Designing an antibody Fv against a phage minor tail protein

The target, a minor tail protein from an unclassified Caudoviricetes phage, or possibly one domain of it: MNNATVTTKSASELVEGDVIIVPQTNIRAEVLLFWPAMTAPETHLEVAAVGPRGGRFALRLELTEELTVLS

The starting heavy and light variable domains: VH: EVQLVESGGGLVKPGGSLRLSCAASGFTLDNAWSNWVRQAPGKGLEWVGRIIGFGPGSPTDYAAPVKGRFTISRDDSKNTLYLQMNSLKSEDTAVYYCTTEKESFDDEPYFDYWGQGTLVTVSS VL: QSVLTQPPSVSGAPGQRVTISCTGSSSNILGRHYVYWYQQLPGTAPKLIIYGDSYRPSGVPDRFSASKSGPSASLAITGLQAEDEADYYCQSDGPSSPLSLVFGTGTKVTVL

Predicted structure:
Amino acid sequence: MNNATVTTKSASELVEGDVIIVPQTNIRAEVLLFWPAMTAPETHLEVAAVGPRGGRFALRLELTEELTVLS
Amino acid sequence: EVQLVESGGGLVKPGGSLRLSCAASGFTLDNAWSNWVRQAPGKGLEWVGRIIGFGPGSPTDYAAPVKGRFTISRDDSKNTLYLQMNSLKSEDTAVYYCTTEKESFDDEPYFDYWGQGTLVTVSS
Amino acid sequence: QSVLTQPPSVSGAPGQRVTISCTGSSSNILGRHYVYWYQQLPGTAPKLIIYGDSYRPSGVPDRFSASKSGPSASLAITGLQAEDEADYYCQSDGPSSPLSLVFGTGTKVTVL
């Protein structure tokens, strides 16, 4: 029922414009930019994101983390 | 109480250097996005540069007029942002504001904080 | 480069409605990015009055409202009061990177 509008991808597959559910907080966020984390560039990604009301913040994710993506 | 306080402004000759500080209190910089914004006397707001959270290695970007001359950094142990300004020109004369923004994850509103500014005058 | 163009000034009598336009140099800038509005009273730092296109921070009167349509954003002030006399700036992200910012050219609101 909800599967047609909700997919998953790993953090390593993110592209700019993806709308994700942030793990642990469950807030919706749009991905603006991402880069390898300086302290762990082979395993972690840092992401610039914007929340549902335009608030900006950064995230740190494992590259293998499975993310819920909204269409 | 949330506060951003800029310091380090003053009079400097063309070609000189100056380092501005922006001390944050009442919150931690953490994963917030921070900017430097300037305003020349009698003029509008002009973005100078931005740093995204997480300390060292965080991405920065700069407005074209200052790229290569200005550098933003932060020191999380002091909860402080810096703006290093080199090769200063008369057109860099302005009040410099630091700003910090962060989406609240609980039902709290979006946060956007500005300091009161510090004046930099570049003159012979 | 990218510019957010605003009228240099607008004016109104107390109690009237004024609007301030904010137009991107490319039609896709404002359509893709959130717009923020700032009020700057004389001699003070700017203060956020609208974020995320249309949301008011706590403490901002509901006579301030904003909307976005296509390449344009608009701030409206209804019930204009003397304390609304200030400079107003729109702001959005730059077109090529979410790291860059652009401010509008600024609008002086005068209360007659």
């Amino acid at each position: 029922m909800n599967n047609a509008t909700v997919t998953t991808k790993s953090a390593s597959e993110l592209v700019e414009g993806d709308v994700i559910i942030v793990p642990q907080t469950n807030i919706r966020a749009e991905v603006l930019l991402f880069w390898p984390a300086m302290t762990a560039p082979e395993t972690h990604l840092e992401v610039a994101a914007v929340g549902p009301r335009g608030g900006r913040f950064a995230l740190r994710l494992e590259l293998t983390e499975e993310l819920t993506v909204l269409s | 109480e949330v506060q951003l306080v800029e310091s380090g402004g003053g009079l400097v000759k063309p070609g000189g250097s100056l380092r501005l500080s922006c001390a944050a209190s009442g919150f931690t910089l953490d994963n917030a996005w921070s900017n430097w914004v300037r305003q020349a006397p009698g003029k509008g707001l002009e973005w100078v540069g931005r740093i995204i959270g997480f300390g060292p290695g965080s991405p920065t970007d700069y407005a074209a007029p200052v790229k290569g001359r200005f550098t933003i950094s932060r020191d999380d142990s002091k909860n402080t942002l810096y703006l290093q300004m080199n090769s200063l020109k008369s057109e860099d004369t302005a009040v410099y504001y630091c700003t910090t923004e962060k989406e609240s994850f609980d039902d709290e509103p979006y946060f956007d904080y500005w300091g009161q500014g510090t004046l930099v005058t570049v003159s012979s | 480069q990218s510019v957010l163009t605003q009228p240099p000034s607008v004016s109104g009598a107390p109690g009237q409605r004024v609007t301030i336009s904010c137009t991107g140099s490319s039609s896709n800038i404002l359509g893709r990015h959130y717009v923020y509005w700032y009020q700057q009273l004389p001699g003070t730092a700017p203060k956020l009055i609208i974020y995320g296109d249309s949301y008011r921070p706590s403490g901002v009167p509901d006579r301030f409202s904003a909307s976005k349509s296509g390449p344009s954003a608009s701030l409206a002030i209804t019930g204009l009061q003397a304390e609304d006399e200030a400079d107003y700036y729109c702001q959005s992200d730059g077109p090529s990177s979410p790291l860059s910012l652009v401010f509008g050219t600024g609008t002086k609101v005068t209360v007659l």

Residues are numbered sequentially along each chain, not by an antibody scheme. All structures and binding effects here come from computation, not measurement.

The site spans target strands, including L32, L33, W35 and G54 through R60, and nearby loops bearing I27, M38 and R53. The heavy chain covers target W35 and F57 through R60, while the light chain reaches target R53 and G54. Both meet target R56. Each trial alters the template, meaning the best design so far.

The first trial combines heavy F54W, S58A and Y110L. In CDR-H2, F54 lies against target E46, A58, L59 and R60, and S58 has no steady contact. In CDR-H3, Y110 rests on target G55. Would you say these swaps push predicted affinity up or down? Up, and this becomes the template. Heavy W54 covers the same residues, A58 stays free and L110 only grazes the target. The larger ring may fill its patch better, but the swaps share the credit.

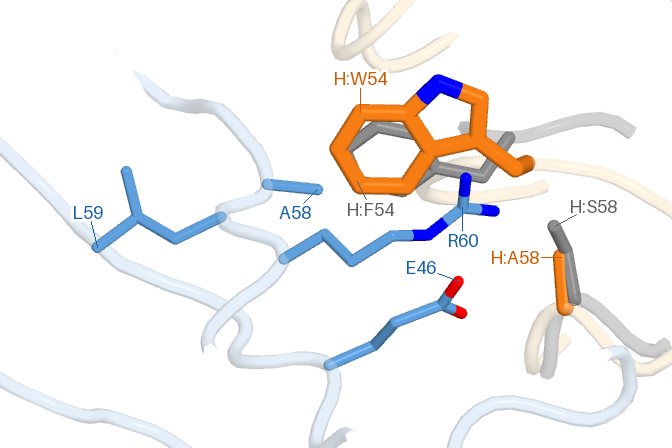
Heavy F54W and S58A with target E46, A58, L59 and R60, showing old side chains in gray, new ones in orange and target residues in blue. Each close-up shows one of several predicted models, with close polar atoms joined by dashes; some don't hold up in repeat predictions, and the text doesn't count them.

Next come heavy N31I and P56V. N31, in CDR-H1, packs on target A58 and hydrogen-bonds to its backbone through both side chain and main chain. P56 touches target M38. Is the modelled interaction likely to be reinforced? No, it is left about as is, and the template stays. Heavy I31 keeps the packing and main-chain bond, and V56 still meets target M38, suggesting that the side-chain bond is dispensable in this pairing.

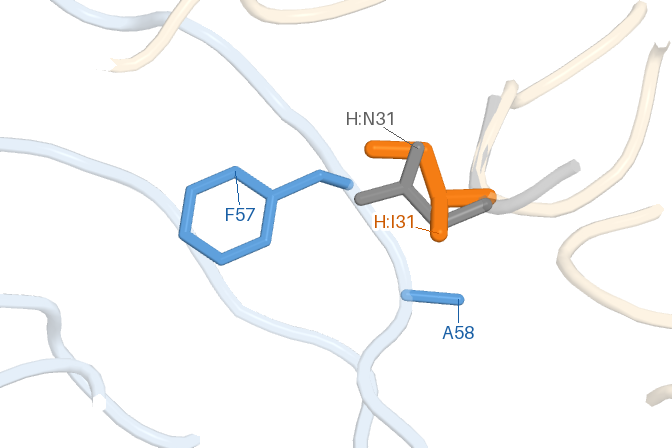
Heavy N31I with target F57 and A58.

Heavy G57 only brushes target W35 and M38, and light G52, in CDR-L2, brushes target R53 and G54. Do heavy G57D and light G52K bring a predicted gain of affinity? No, they reduce it and are dropped. Heavy D57 reaches target T39, and light K52 forms a salt bridge with target E30. However, the pose shifts and heavy W54 loses target E46 and A58. Side chains may be hard to fit where these glycines sit.

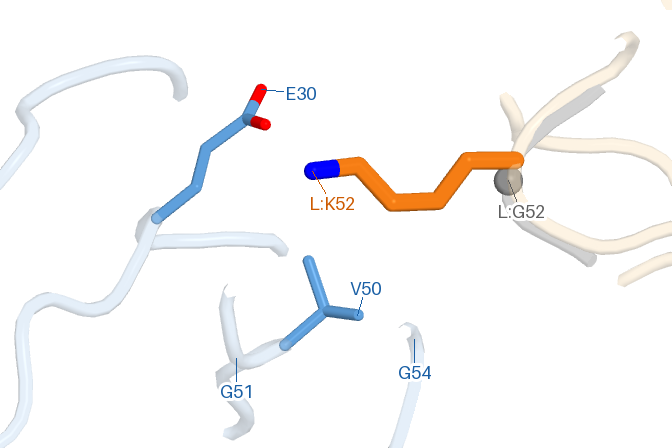
Light G52K with target E30, V50, G51 and G54, the old binder laid onto the new pose.

Heavy E108, in CDR-H3, has only glancing contact with target R53. May I ask whether heavy E108G is bad news for predicted binding? It is neither good nor bad, so the template stands. The glycine backbone hydrogen-bonds to target R53, perhaps making up for what little the glutamate gave.

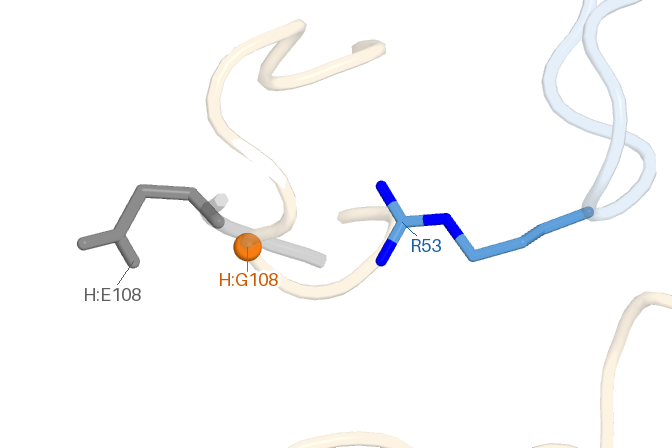
Heavy E108G with target R53.

In the template, heavy E103 forms a salt bridge with target R53 and leans on target F57. Which way does heavy E103M push predicted affinity? Up, making a new template. The salt bridge goes, and methionine lies against target G55 and F57. An exposed ion pair often earns little because water competes for both charges, so nonpolar cover beside the phenyl ring is plausibly worth more.

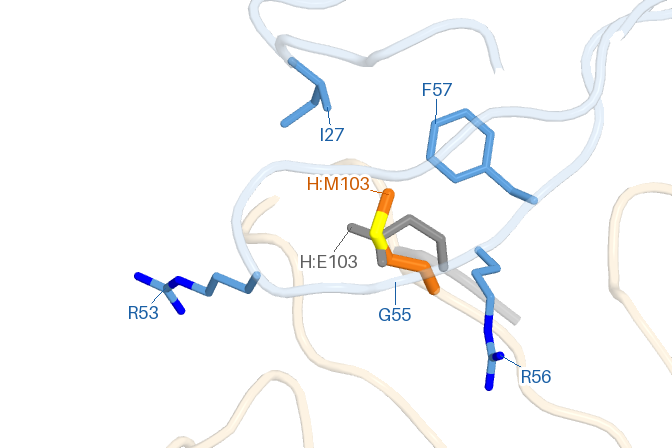
Heavy E103M with target I27, R53, G55, R56 and F57.

Light Y55, in CDR-L2, packs against target R53. Is light Y55R likely to reinforce the modelled interaction? No, it undermines it and is set aside. The new arginine still touches target R53, but puts positive charge beside positive charge. Repulsion and the loss of an aromatic face probably both contribute.

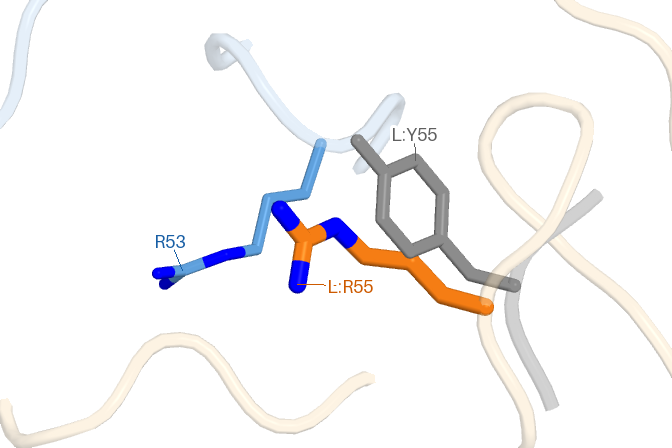
Light Y55R with target R53.

Another trial pairs light Y55D, again replacing the ring on target R53, with heavy G53S, at a glycine that skims target A58. Is this a gain for predicted affinity? No, it falls sharply, and the template is kept. Light D55 makes a salt bridge with target R53, but heavy S53 finds no steady partner, heavy N31 loses its main-chain bond to target A58, and heavy W54 leaves target L59. Either swap could be responsible, and the complementary charge does not rescue the pair.

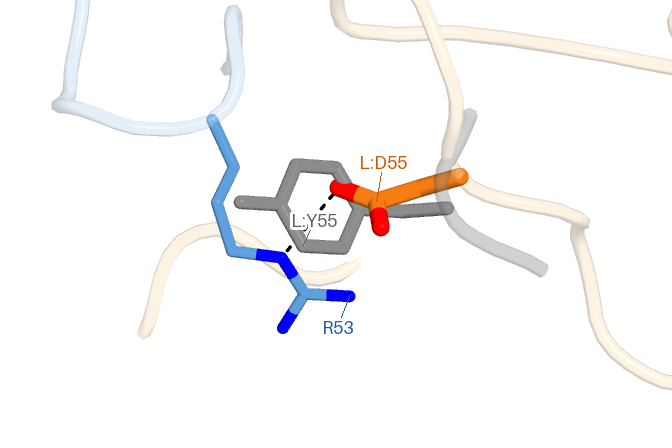
Light Y55D with target R53.

Heavy I52 sits on target W35 and A48, while light D93, in CDR-L3, forms a salt bridge with target R56. Are heavy I52R and light D93K bad news for predicted binding? Yes, very bad, and both are discarded. Heavy R52 retains only target W35, light K93 has no steady contact, and heavy N31 slips from target A58. Reversing the charge near target R56 and crowding a nonpolar spot with arginine are both plausible costs.

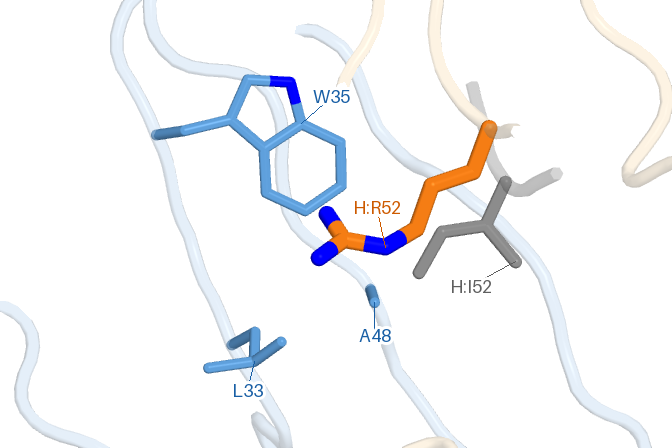
Heavy I52R with target L33, W35 and A48.

Now consider heavy W33D, P59L and F105M. W33 touches target L32, A48, R56 and F57 and hydrogen-bonds to the F57 backbone. P59 rests on target W35, and F105 covers target V22, T25, I27 and F57. Does predicted affinity go up or down? Far down, so the template holds. Heavy D33 contacts only target R56, with a salt bridge, and M105 keeps just target T25 and I27. Heavy L59 adds target L33, but that probably cannot repay the loss of both rings around target F57.

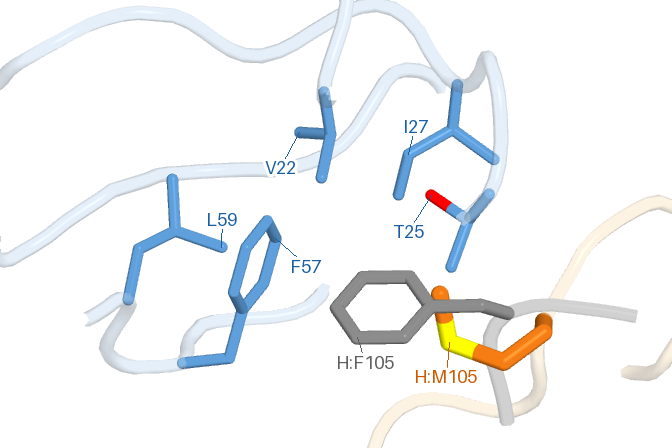
Heavy F105M with target V22, T25, I27, F57 and L59.

Heavy I52M changes only the residue lying on target W35 and A48. Is the modelled interaction likely to be reinforced? No, it is weakened, and isoleucine stays. Methionine leaves target W35 and extends to target F57 and A58, while heavy N31 loses its main-chain bond there. The longer side chain may be nudging its neighbors out of place.

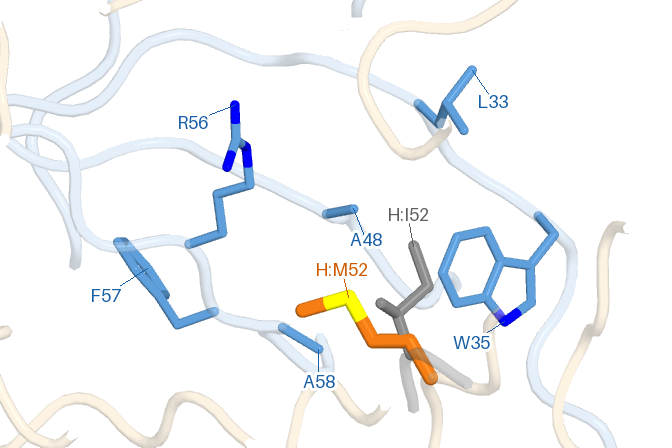
Heavy I52M with target L33, W35, A48, R56, F57 and A58.

Heavy M103 covers target G55 and F57, and light Y55 still lies on target R53. Are heavy M103G and light Y55M predicted to gain affinity? No, they lose a great deal and are not kept. Heavy G103 makes a backbone hydrogen bond with target R56 but gives up the packing, and light M55 hardly reaches target R53. Both losses of cover may count.

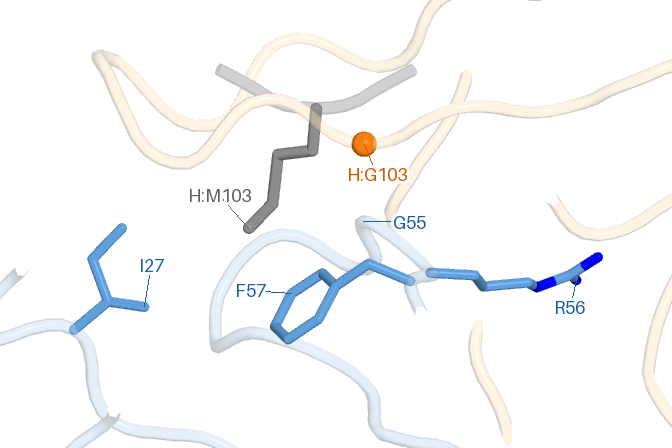
Heavy M103G with target I27, G55, R56 and F57.

Light Y55W also replaces the tyrosine against target R53. Would you call it bad news for predicted binding? It is neither good nor bad, and the template keeps tyrosine. Tryptophan packs on the same arginine. Since only this replacement holds level, an aromatic face seems to be what matters, as suits a cation–π contact.

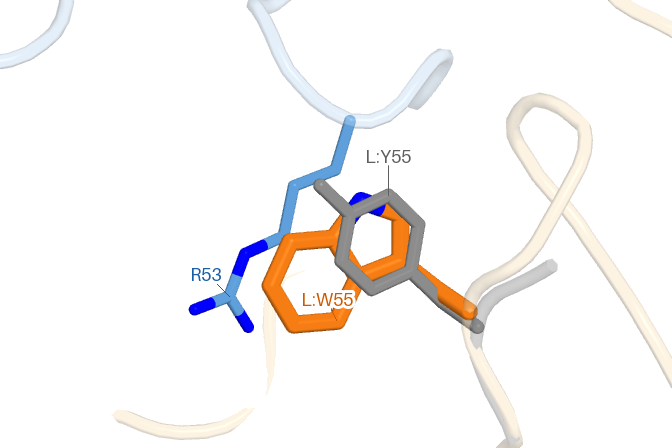
Light Y55W with target R53.

Heavy I52A alters the contact with target W35 and A48, and comes with light S100A, at a CDR-L3 position with no steady contact. What is your guess for predicted affinity, up or down? Up, and both enter the template. Heavy A52 only grazes target W35, A48 and A58, and light A100 remains free. Given the methionine and arginine results, a small residue may let the loop settle better, though the light swap could contribute.

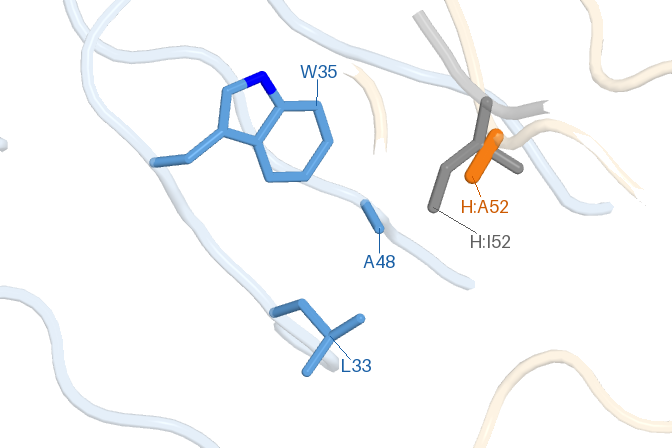
Heavy I52A with target L33, W35 and A48.

Next are heavy G53Q and W54Y with light Y34R. Heavy G53 skims target A58, and W54 spans target E46, A58, L59 and R60. Light Y34, in CDR-L1, packs on target R53 and G54 and bonds to the target P52 backbone. Do these swaps reinforce the modelled interaction? No, they badly undermine it and are dropped. Heavy Q53 and Y54 each pack only on target A58, which heavy N31 lets go, and light R34 loses target R53. Crowding and reduced aromatic cover are both possible causes.

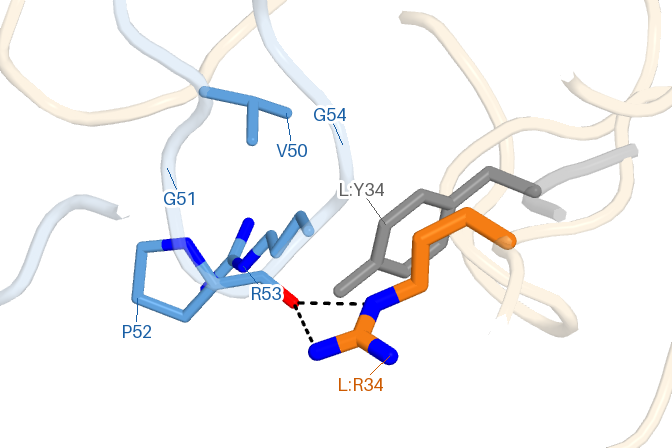
Light Y34R with target V50, G51, P52, R53 and G54.

Heavy W54T replaces the ring spanning target E46 and A58 through R60, while light G52Q replaces a glycine just brushing target R53. Is there a predicted gain of affinity? No, there is a large loss, and the template is unchanged. The complex cannot be placed with confidence, so new contacts are unknown. A lost ring and a crowded glycine site would fit earlier trials, but that is conjecture.

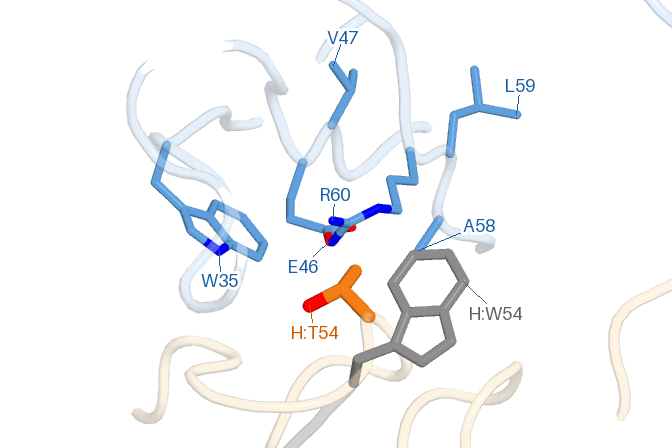
Heavy W54T with target W35, E46, V47, A58, L59 and R60.

Heavy S34T, in CDR-H1, and heavy P109S, in CDR-H3, change residues with no steady target contact. Are they bad news for predicted binding? No, they are good news and join the template. Neither new residue holds the target, but heavy W33, A58 and E108 gain packing on target L32, W35 and R53, respectively. The effect may be indirect, through loop shape.

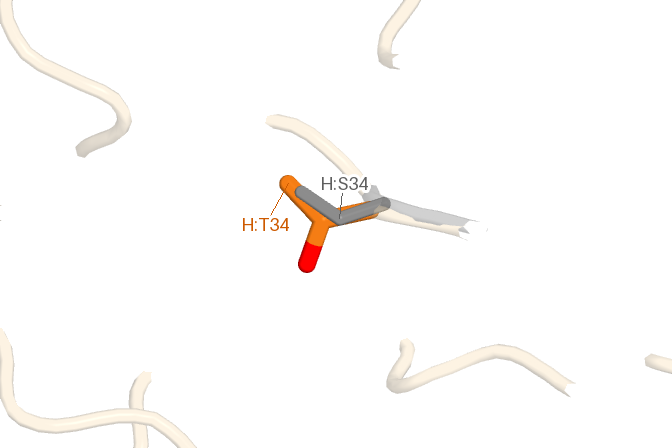
Heavy S34T, with no target residue close enough to draw.

Heavy G57D and P59T come with light L101M. Heavy G57 brushes target W35 and M38, P59 rests on target L33 and W35, and light L101 grazes target R56. Do they move predicted affinity up or down? Far down, and they are not adopted. Heavy D57 gains hydrogen bonds around target T39 and a salt bridge with target R60, but sits near the like charge of target E46. Heavy T59 loses target L33, light M101 has no steady contact, and heavy N31 and P56 lose packing. The new polar contacts apparently cannot offset the disruption.

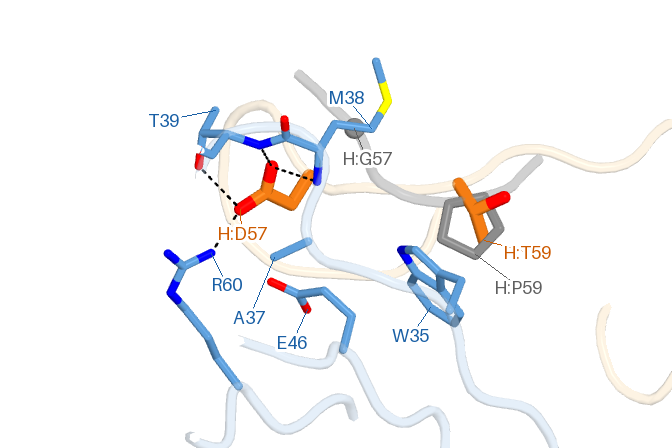
Heavy G57D and P59T with target W35, A37, M38, T39, E46 and R60, the old binder laid onto the new pose.

The best design carries heavy S34T, I52A, F54W, S58A, E103M, P109S and Y110L, with light S100A. It is predicted to bind far better than the start, with a confidently modelled interface: VH: EVQLVESGGGLVKPGGSLRLSCAASGFTLDNAWTNWVRQAPGKGLEWVGRIAGWGPGAPTDYAAPVKGRFTISRDDSKNTLYLQMNSLKSEDTAVYYCTTEKMSFDDESLFDYWGQGTLVTVSS VL: QSVLTQPPSVSGAPGQRVTISCTGSSSNILGRHYVYWYQQLPGTAPKLIIYGDSYRPSGVPDRFSASKSGPSASLAITGLQAEDEADYYCQSDGPSSPLALVFGTGTKVTVL

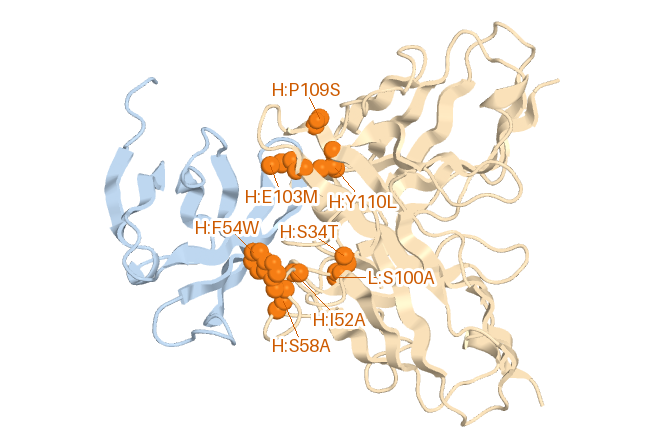
The final complex, with the target in pale blue, the binder in pale orange and side chains that differ from the start as orange spheres.

Against this target, the predictions favor broad aromatic and nonpolar cover. That means rings at heavy 33 and 105 with methionine at heavy 103 around target F57, tryptophan at heavy 54 across target E46 and A58 through R60, and rings at light 34 and 55 against target R53. They also favor keeping light D93 paired with target R56 and the heavy 31 backbone bonded to target A58. Small residues appear to suit the tight spots, with alanine at heavy 52 and glycine at heavy 53, heavy 57 and light 52. Many of these preferences rest on combined swaps and remain tentative. The predictions discourage long side chains at heavy 52, positive charge beside target R53 or R56, and giving up a well-packed ring for a salt bridge.